# Minibinder interface on a Lactobacillales iron-containing alcohol dehydrogenase

The binder covers a surface of this iron-containing alcohol dehydrogenase that runs from the N-terminal strands, across a central loop, to a group of helices. It is a 68-residue minibinder whose first helix supplies most of the interface, with its second helix alongside.

Target sequence: MIKAFASPSSYVQGKGVLFESKPYLESFGTKPLLITGGHVYEAVGKDFEAYLTKQGFDVILVNFNGESSTKEIDRIAAIAKDQGATAIYGLGGGKTSDTAKAVANTAKLPVVIMPTLASTDAPCSRLSVIYKEDGTVENYRFYDHNPELVLVDSQVIANAPARLLVAGIADALATNVEAQAVTQSGAD

Starting binder: HNSDELLELIEDLLAAFFIFQYYRSRYIRHPSDESRRRLRHALQNLMHAIRNVLDFIDDEEDDDDDHQ

Modelled complex:
């Protein structure tokens, strides 16, 4: 079953929805720059690229080197500009999502986040963690708006063990709930 | 079968998680009694979805385990 809700950005969820995604994606133009790589590309990205091509999209595939760094972001943004991308797609985990948001902000393009993990708030947040080339945190980039679309294929995420999914969500939740509990505590 | 049922529970969990993240972001940006209520409801739904997945997993493990 496909689930959707409206927000400053749209959210669409469904089993296999990556391969039924044209109706949700085409309003952002049909020349996306797709950021993915590694095992994600082999597991699902290759088939997703083929699906988009069959649907008439002109996909610019960019292999993400695994670092959400200023150098990598600027490299990808230049490709998006030089090749006339209409949107940025991030297919992967938190670092891929953060990189896609930063690239889209730099290139002034809409961004679609397609998470393959549920253990981070990166797909829905207005924040990217930017790393130096040595792997340490350089800074945080904050944006004025949410990603235009978060598109979640539940089958892709459910290929991970359910305990790891729950553990990741619980860890993210515990961090946020603790902060709220501290600010709201006081025996009220 | 079991994978279909677990997948439906995971789909409910994912929806609840991302809806919670949306209302958390909304509350941080626009705190109000209404946005606080929506965030609390989203949190309750997320906790319920977590429990449903964990209960399903624990039931499967109990079939293979002599723990009580």
């Amino acid at each position: 079953m496909i689930k959707a809700f409206a927000s400053p950005s749209s959210y669409v969820q469904g089993k296999g929805v990556l391969f039924e995604s044209k109706p949700y994606l085409e309003s952002f133009g049909t020349k996306p720059l797709l950021i993915t790589g590694g095992h994600v590309y082999e597991a699902v990205g290759k088939d997703f690229e083929a699906y988009l091509t069959k649907q008439g999209f002109d996909v610019i595939l960019v292999n993400f080197n695994g670092e959400s760094s200023t150098k990598e972001i600027d490299r990808i943004a230049a490709i998006a500009k030089d090749q006339g991308a209409t949107a940025i797609y991030g297919l992967g985990g938190g670092k891929t999502s953060d990189t896609a948001k930063a690239v889209a902000n730099t290139a002034k393009l809409p961004v679609v986040i397609m998470p393959t993990l549920a253990s981070t708030d990166a797909p829905c947040s207005r924040l990217s963690v930017i790393y130096k080339e040595d792997g340490t945190v350089e800074n945080y980039r904050f944006y004025d708006h949410n990603p235009e679309l978060v598109l979640v294929d539940s089958q892709v995420i459910a290929n991970a063990p359910a305990r790891l999914l729950v553990a990741g969500i619980a860890d993210a939740l515990a961090t946020n709930v603790e902060a709220q509990a501290v600010t709201q505590s006081g025996a009220d | 079968h079991n994978s279909d049922e677990l997948l439906e529970l995971i789909e409910d969990l994912l929806a609840a998680f991302f809806i919670f993240q949306y209302y958390r972001s909304r509350y941080i940006r626009h705190p109000s009694d209404e946005s606080r209520r929506r965030l609390r409801h989203a949190l309750q739904n997320l906790m319920h979805a977590i429990r449903n997945v964990l209960d399903f997993i624990d039931d499967e493990e109990d079939d293979d385990d002599d723990h009580q």

All structures and outcomes described here are computed predictions rather than experimental measurements. Each design mutates the binder that is the running best at that point.

## The middle of helix 1

The first design, Phe20His, replaces a ring that rests on target Leu173. Its predicted affinity, set against the starting binder, comes out about even. Histidine only grazes Leu173, which suggests that close packing here is dispensable in this background. The starting binder remains the running best.

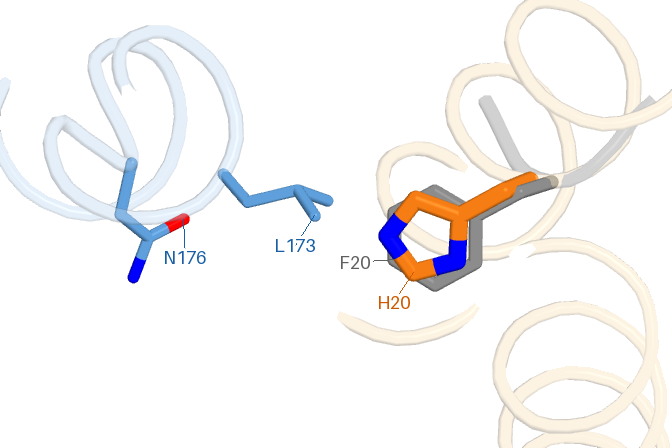
Phe20His beside target Leu173 and Asn176, with the old side chain gray, the new one orange and target residues blue. Throughout, dashed lines are the polar contacts of just the one model drawn; a bond that most other predictions lack is treated as absent in the text.

Ser25Asn enlarges a residue that just reaches target Asn146. The variant's modelled grip is not appreciably tighter or looser, and serine stays. Asparagine hydrogen-bonds to the backbone of target Cys124 and lies against Ser125, but such polar contacts may only repay the cost of displacing water.

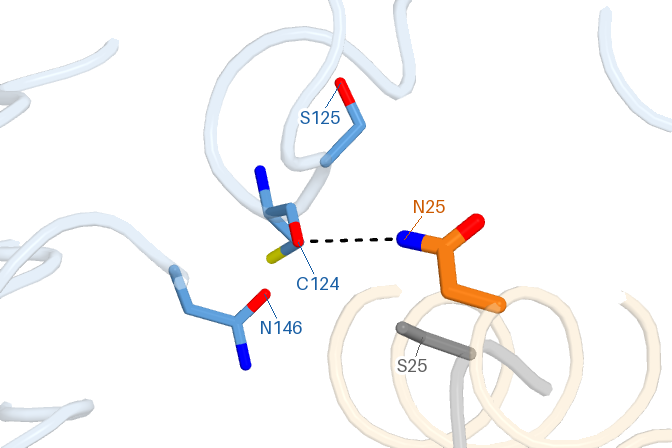
Ser25Asn near target Cys124, Ser125 and Asn146.

## The Ser154 patch and the target's helical face

Glu11Ala + Phe20Met changes the ring on target Leu173 and a glutamate that hydrogen-bonds to target Ser154 and, through the backbone, Gln13. In this binder, the pair is predicted to impair binding and is dropped. The variant cannot be placed reliably. Losing the Ser154 bond is a plausible cause, though neither mutation is tested alone.

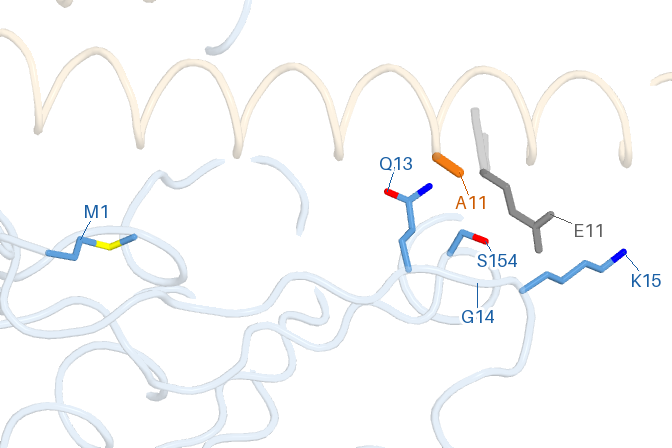
Glu11Ala near target Gln13, Lys15 and Ser154.

Leu7Asp + Leu46Tyr replaces a helix 1 leucine against target Lys15 and a helix 2 leucine against target Leu173. Once both are in the sequence, expected affinity is far lower, so neither is kept. No dependable binding position emerges. Aspartate removes nonpolar surface and tyrosine may crowd the helical face, so either could be responsible.

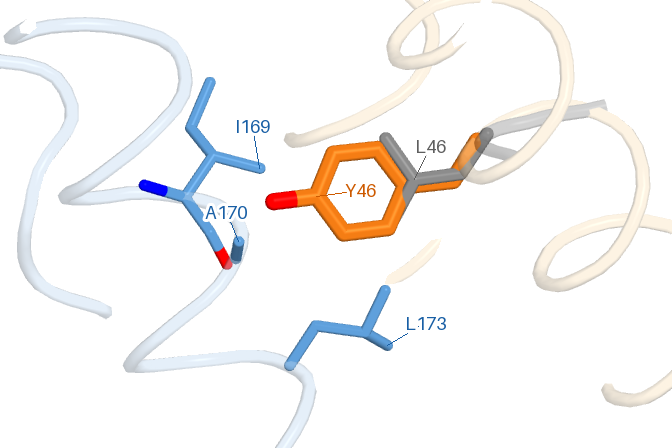
Leu46Tyr, laid onto the earlier design's pose, near target Ile169, Ala170 and Leu173.

In Arg24Met + Ile57Leu, the original arginine forms a salt bridge with target Asp121 and a hydrogen bond with Asn176, while the isoleucine sits on target Ala162 and Arg163. Predicted binding stays roughly put, and the running best is unchanged. Leucine keeps the same partners, whereas methionine merely brushes target Asn176 and Gln180. The arginine's polar bonds may therefore bring little net benefit.

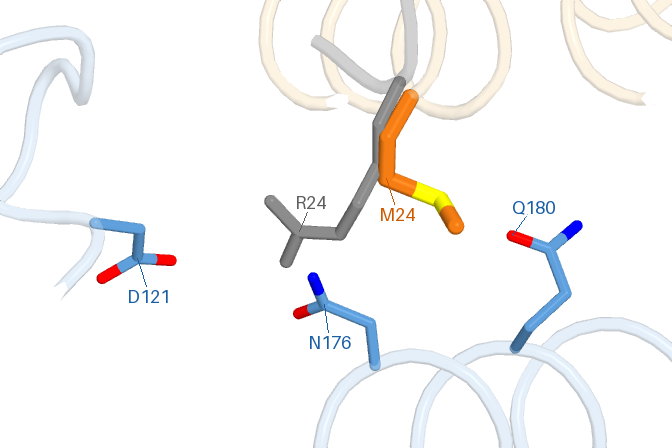
Arg24Met near target Asp121, Asn176 and Gln180.

## The first turns of helix 1

Leu7Phe + Leu14Ile alters the leucine on target Lys15 and another on target Ser154 and Ile157. The variant's computed affinity comes out ahead, making it the running best. Phe7 keeps Lys15 and spreads over target Ser154, Gln155 and Ala158, while Ile14 adds target Gln13. Binder Glu11 gains a hydrogen bond to the Lys15 backbone, although Leu6 leaves target Ala162. Broader packing probably explains the gain, but the credit cannot be divided between the mutations.

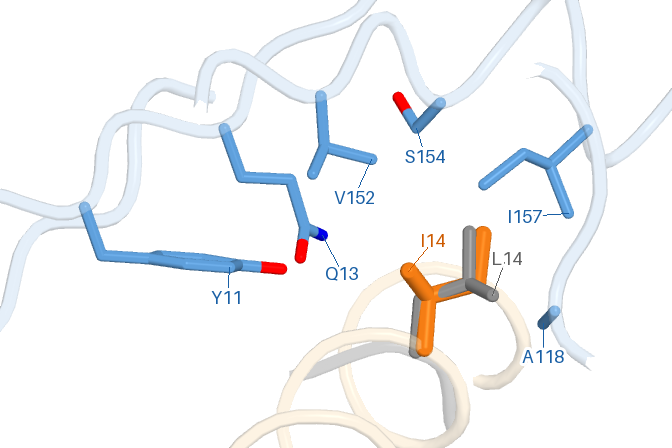
Leu14Ile among target Tyr11, Gln13, Ser154 and Ile157.

Ile10Asn + Phe20Leu changes an isoleucine in light contact with target Ala158, Ala162 and Leu165, and the ring now lying on target Leu173 and Ala179. The predicted grip is far looser, and the pair is discarded. With no trustworthy placement, contacts cannot explain the drop. Asparagine is a poor helix former and might unsettle helix 1, but the leucine may also contribute.

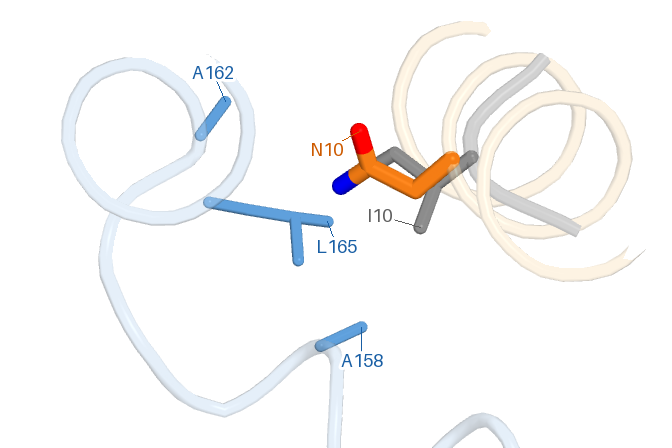
Ile10Asn near target Ala158, Ala162 and Leu165.

Phe7Glu + Asp12Tyr replaces the ring spanning target Lys15, Ser154, Gln155 and Ala158, along with an aspartate paired with target Lys3. Together, the mutations impair modelled binding and are not carried forward. Glu7 forms a salt bridge with Lys15 but gives up the ring's packing, and Tyr12 finds no stable partner. The new charge pair apparently cannot cover those losses.

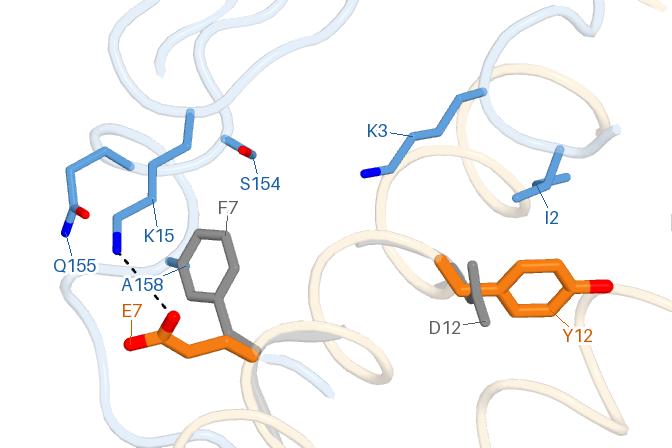
Phe7Glu + Asp12Tyr near target Lys3, Lys15, Ser154, Gln155 and Ala158.

Glu11Asp shortens the acid that hydrogen-bonds to target Ser154 and the Lys15 backbone, and that also has a backbone bond to Gln13. With aspartate in place, predicted affinity is higher, and this becomes the running best. Asp11 gives up the Lys15 bond, keeps the others and adds a hydrogen bond to Gln13. The shorter, less flexible side chain likely holds its carboxylate more neatly between Gln13 and Ser154.

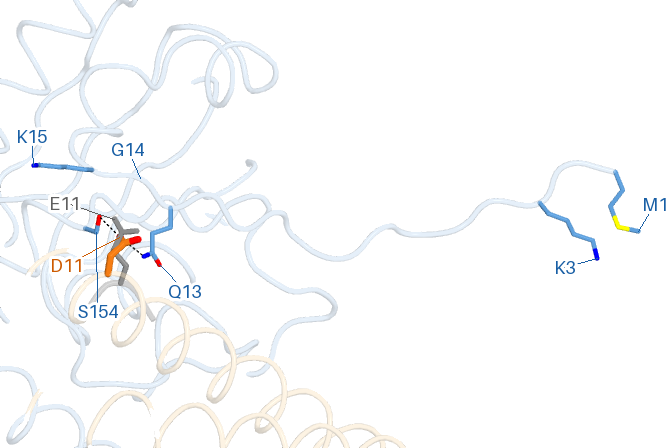
Glu11Asp near target Lys3, Gln13, Lys15 and Ser154.

Ile10Lys + Ala15Phe changes an isoleucine resting on target Ala158 and an alanine whose only link is a backbone hydrogen bond to target Gln13. Computed binding goes up, and both mutations join the running best. Lys10 lies along target Ala158, Ala162 and Leu165 and hydrogen-bonds to the backbones of Ala158 and Ala160. Phe15 keeps the backbone bond and covers target Lys3, Phe5, Tyr11 and Gln13. Lysine seems to suit the exposed carbonyls at a helix end, and the ring fills space over the strands. Either or both could provide the gain.

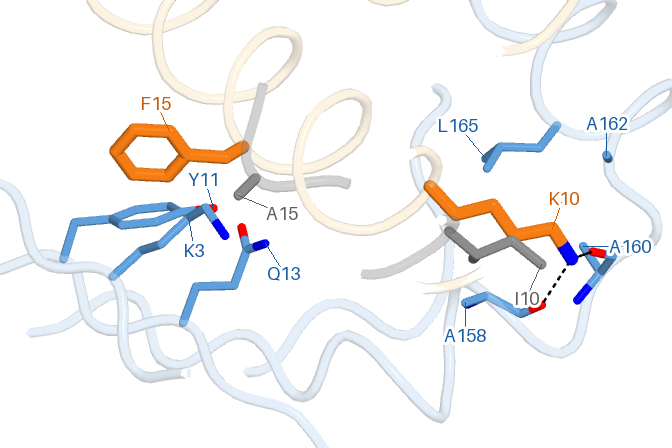
Ile10Lys + Ala15Phe with target Lys3, Tyr11, Gln13, Ala158, Ala160 and Leu165.

## Around target Leu173

Leu43Arg + Ile57Leu alters helix 2 where it meets target Leu173 and, farther along, Ala162 and Arg163. Predicted affinity comes out about level with the running best, which stands. Arg43 only skims target Leu173 and Val177, and Leu57 again preserves its position's contacts. Close packing at position 43 appears to be optional.

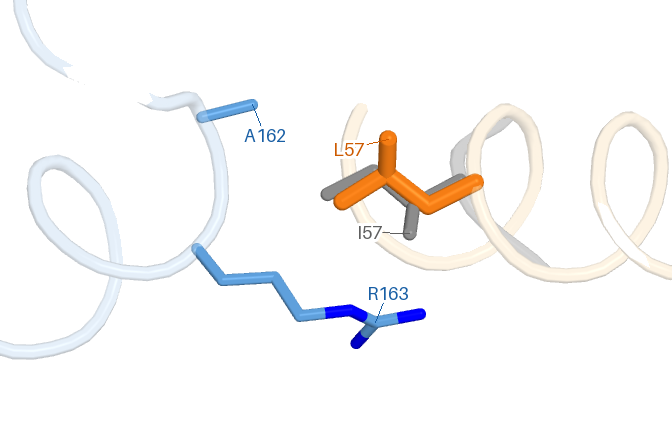
Ile57Leu against target Ala162 and Arg163.

Phe7Ile + Phe20Met removes the ring on target Lys15, Ser154, Gln155 and Ala158 and the ring on target Leu173 and Ala179. The modelled grip is looser, so both phenylalanines stay. Ile7 retains only Lys15, and Met20 hardly reaches Leu173. Since histidine is tolerated at position 20 in the starting binder, lost coverage at position 7 is the likelier cause, though it is not isolated.

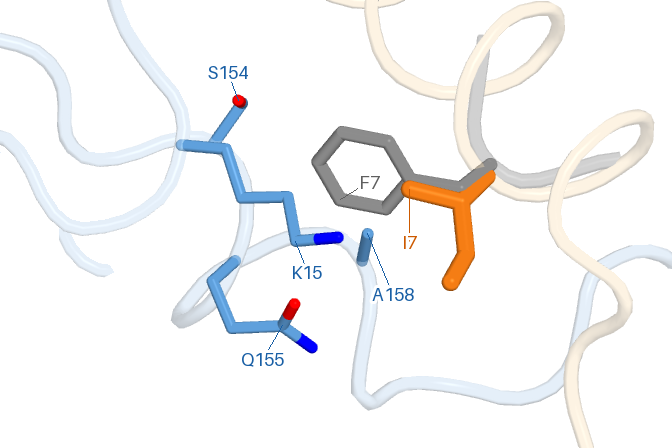
Phe7Ile near target Lys15, Ser154, Gln155 and Ala158.

## The central loop and its neighboring pocket

In Asp11Thr + Phe18Val, the original aspartate bonds with target Lys3, Gln13 and Ser154. The phenylalanine sits among target Tyr11, Pro115, Ala118, Pro123, Cys124, Val152 and Ile157. Introducing the pair greatly impairs predicted binding, and it is set aside. Thr11 keeps only the backbone bond to Gln13, and Val18 reaches only target Tyr11. The drop likely reflects losing a polar anchor and a hydrophobic one together.

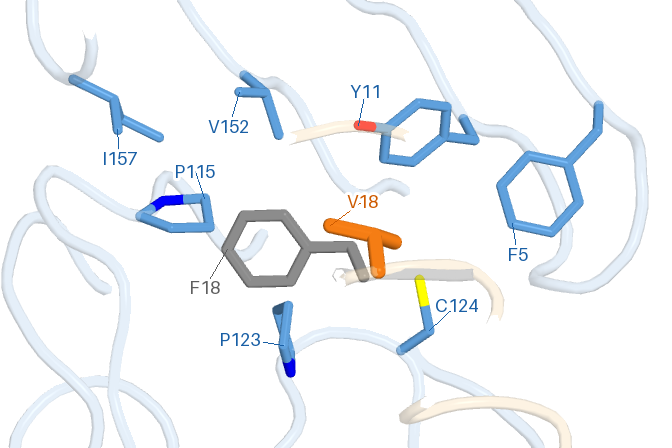
Phe18Val, from the paired design, among target Tyr11, Pro115, Pro123, Val152 and Ile157.

Phe17Trp + Arg36Phe changes a ring on target Ala118, Ser119 and Ile169 and an arginine at the fringe of target Val182 and Ser185. With both in the sequence, expected affinity is lower, and neither is retained. Trp17 hydrogen-bonds to the Ala118 backbone and extends to target Ala172 and Leu173, while Phe36 has no lasting contact. Binder Phe18, Tyr23 and Leu46 each lose some packing, so the larger ring may displace its neighbors, although position 36 could also matter.

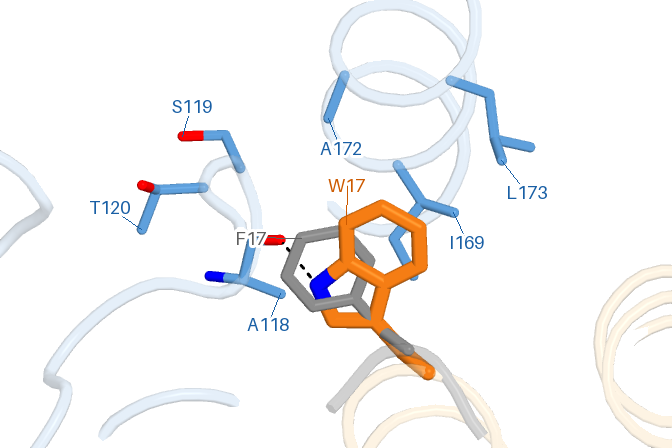
Phe17Trp near target Ala118, Ser119, Ile169, Ala172 and Leu173.

Phe18Val alone shrinks the residue filling the pocket between target Tyr11, Pro123, Val152 and their neighbors. Predicted binding goes down, and phenylalanine stays. Valine again touches only target Tyr11, and new hydrogen bonds from binder Gln21 to the target loop's backbone apparently cannot make up for the vacated pocket. The drop is smaller than with Asp11Thr included, suggesting that the aspartate contributes in its own right.

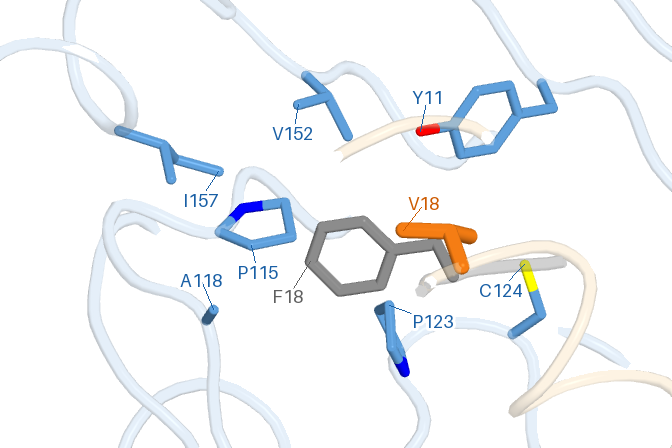
Phe18Val among target Tyr11, Pro115, Ala118, Pro123, Cys124, Val152 and Ile157.

Ser25Glu + Ile50Met lengthens two residues that make only glancing contact, the serine with target Cys124, Ser125 and Arg126, and the isoleucine with target Val166, Ile169 and Leu173. Computed affinity comes out about even, leaving the running best in place. Glu25 lies against Ser125, forms a salt bridge with Arg126 and hydrogen-bonds to target Asn146. Met50 settles onto the nonpolar residues that isoleucine grazed, while binder Tyr23 loses target Phe5. The contacts do not readily explain the lack of gain.

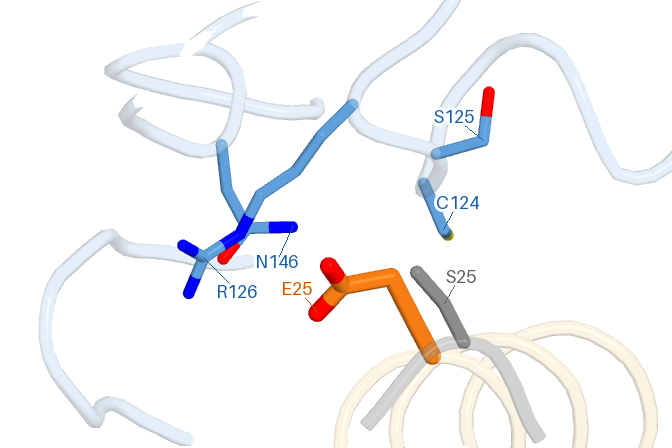
Ser25Glu near target Cys124, Ser125, Arg126 and Asn146.

## The whole interface

The best design overall carries Leu7Phe + Ile10Lys + Glu11Asp + Leu14Ile + Ala15Phe. It is predicted to bind far better than the starting binder, and its interface is modelled with confidence.

Final binder: HNSDELFELKDDLIFAFFIFQYYRSRYIRHPSDESRRRLRHALQNLMHAIRNVLDFIDDEEDDDDDHQ

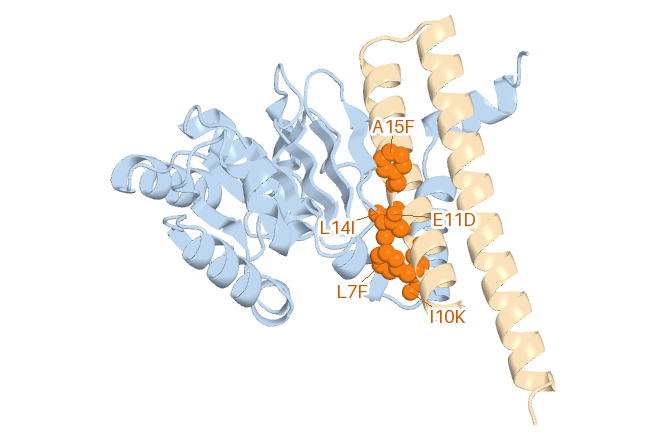
The final complex, with the target pale blue, the binder pale orange and side chains that differ from the start as orange spheres.

The predictions favor an interface carried by helix 1. Binder Phe18 fills the hydrophobic pocket, and a short acid at position 11 links target Gln13 and Ser154. Both preferences are supported by single mutations. Paired mutations favor aromatic rings at positions 7 and 15, isoleucine at 14 and lysine at 10, whose long chain combines packing with hydrogen bonds to the target backbone.

Binder positions 24, 25, 43, 50 and 57 accept the substitutions tried without predicted benefit, as does position 20 with histidine. The predictions argue against shrinking Phe18 and, with less certainty about individual causes, against removing the acid at 11 or the ring at 7, placing asparagine at 10, or adding bulk at 17 or 46.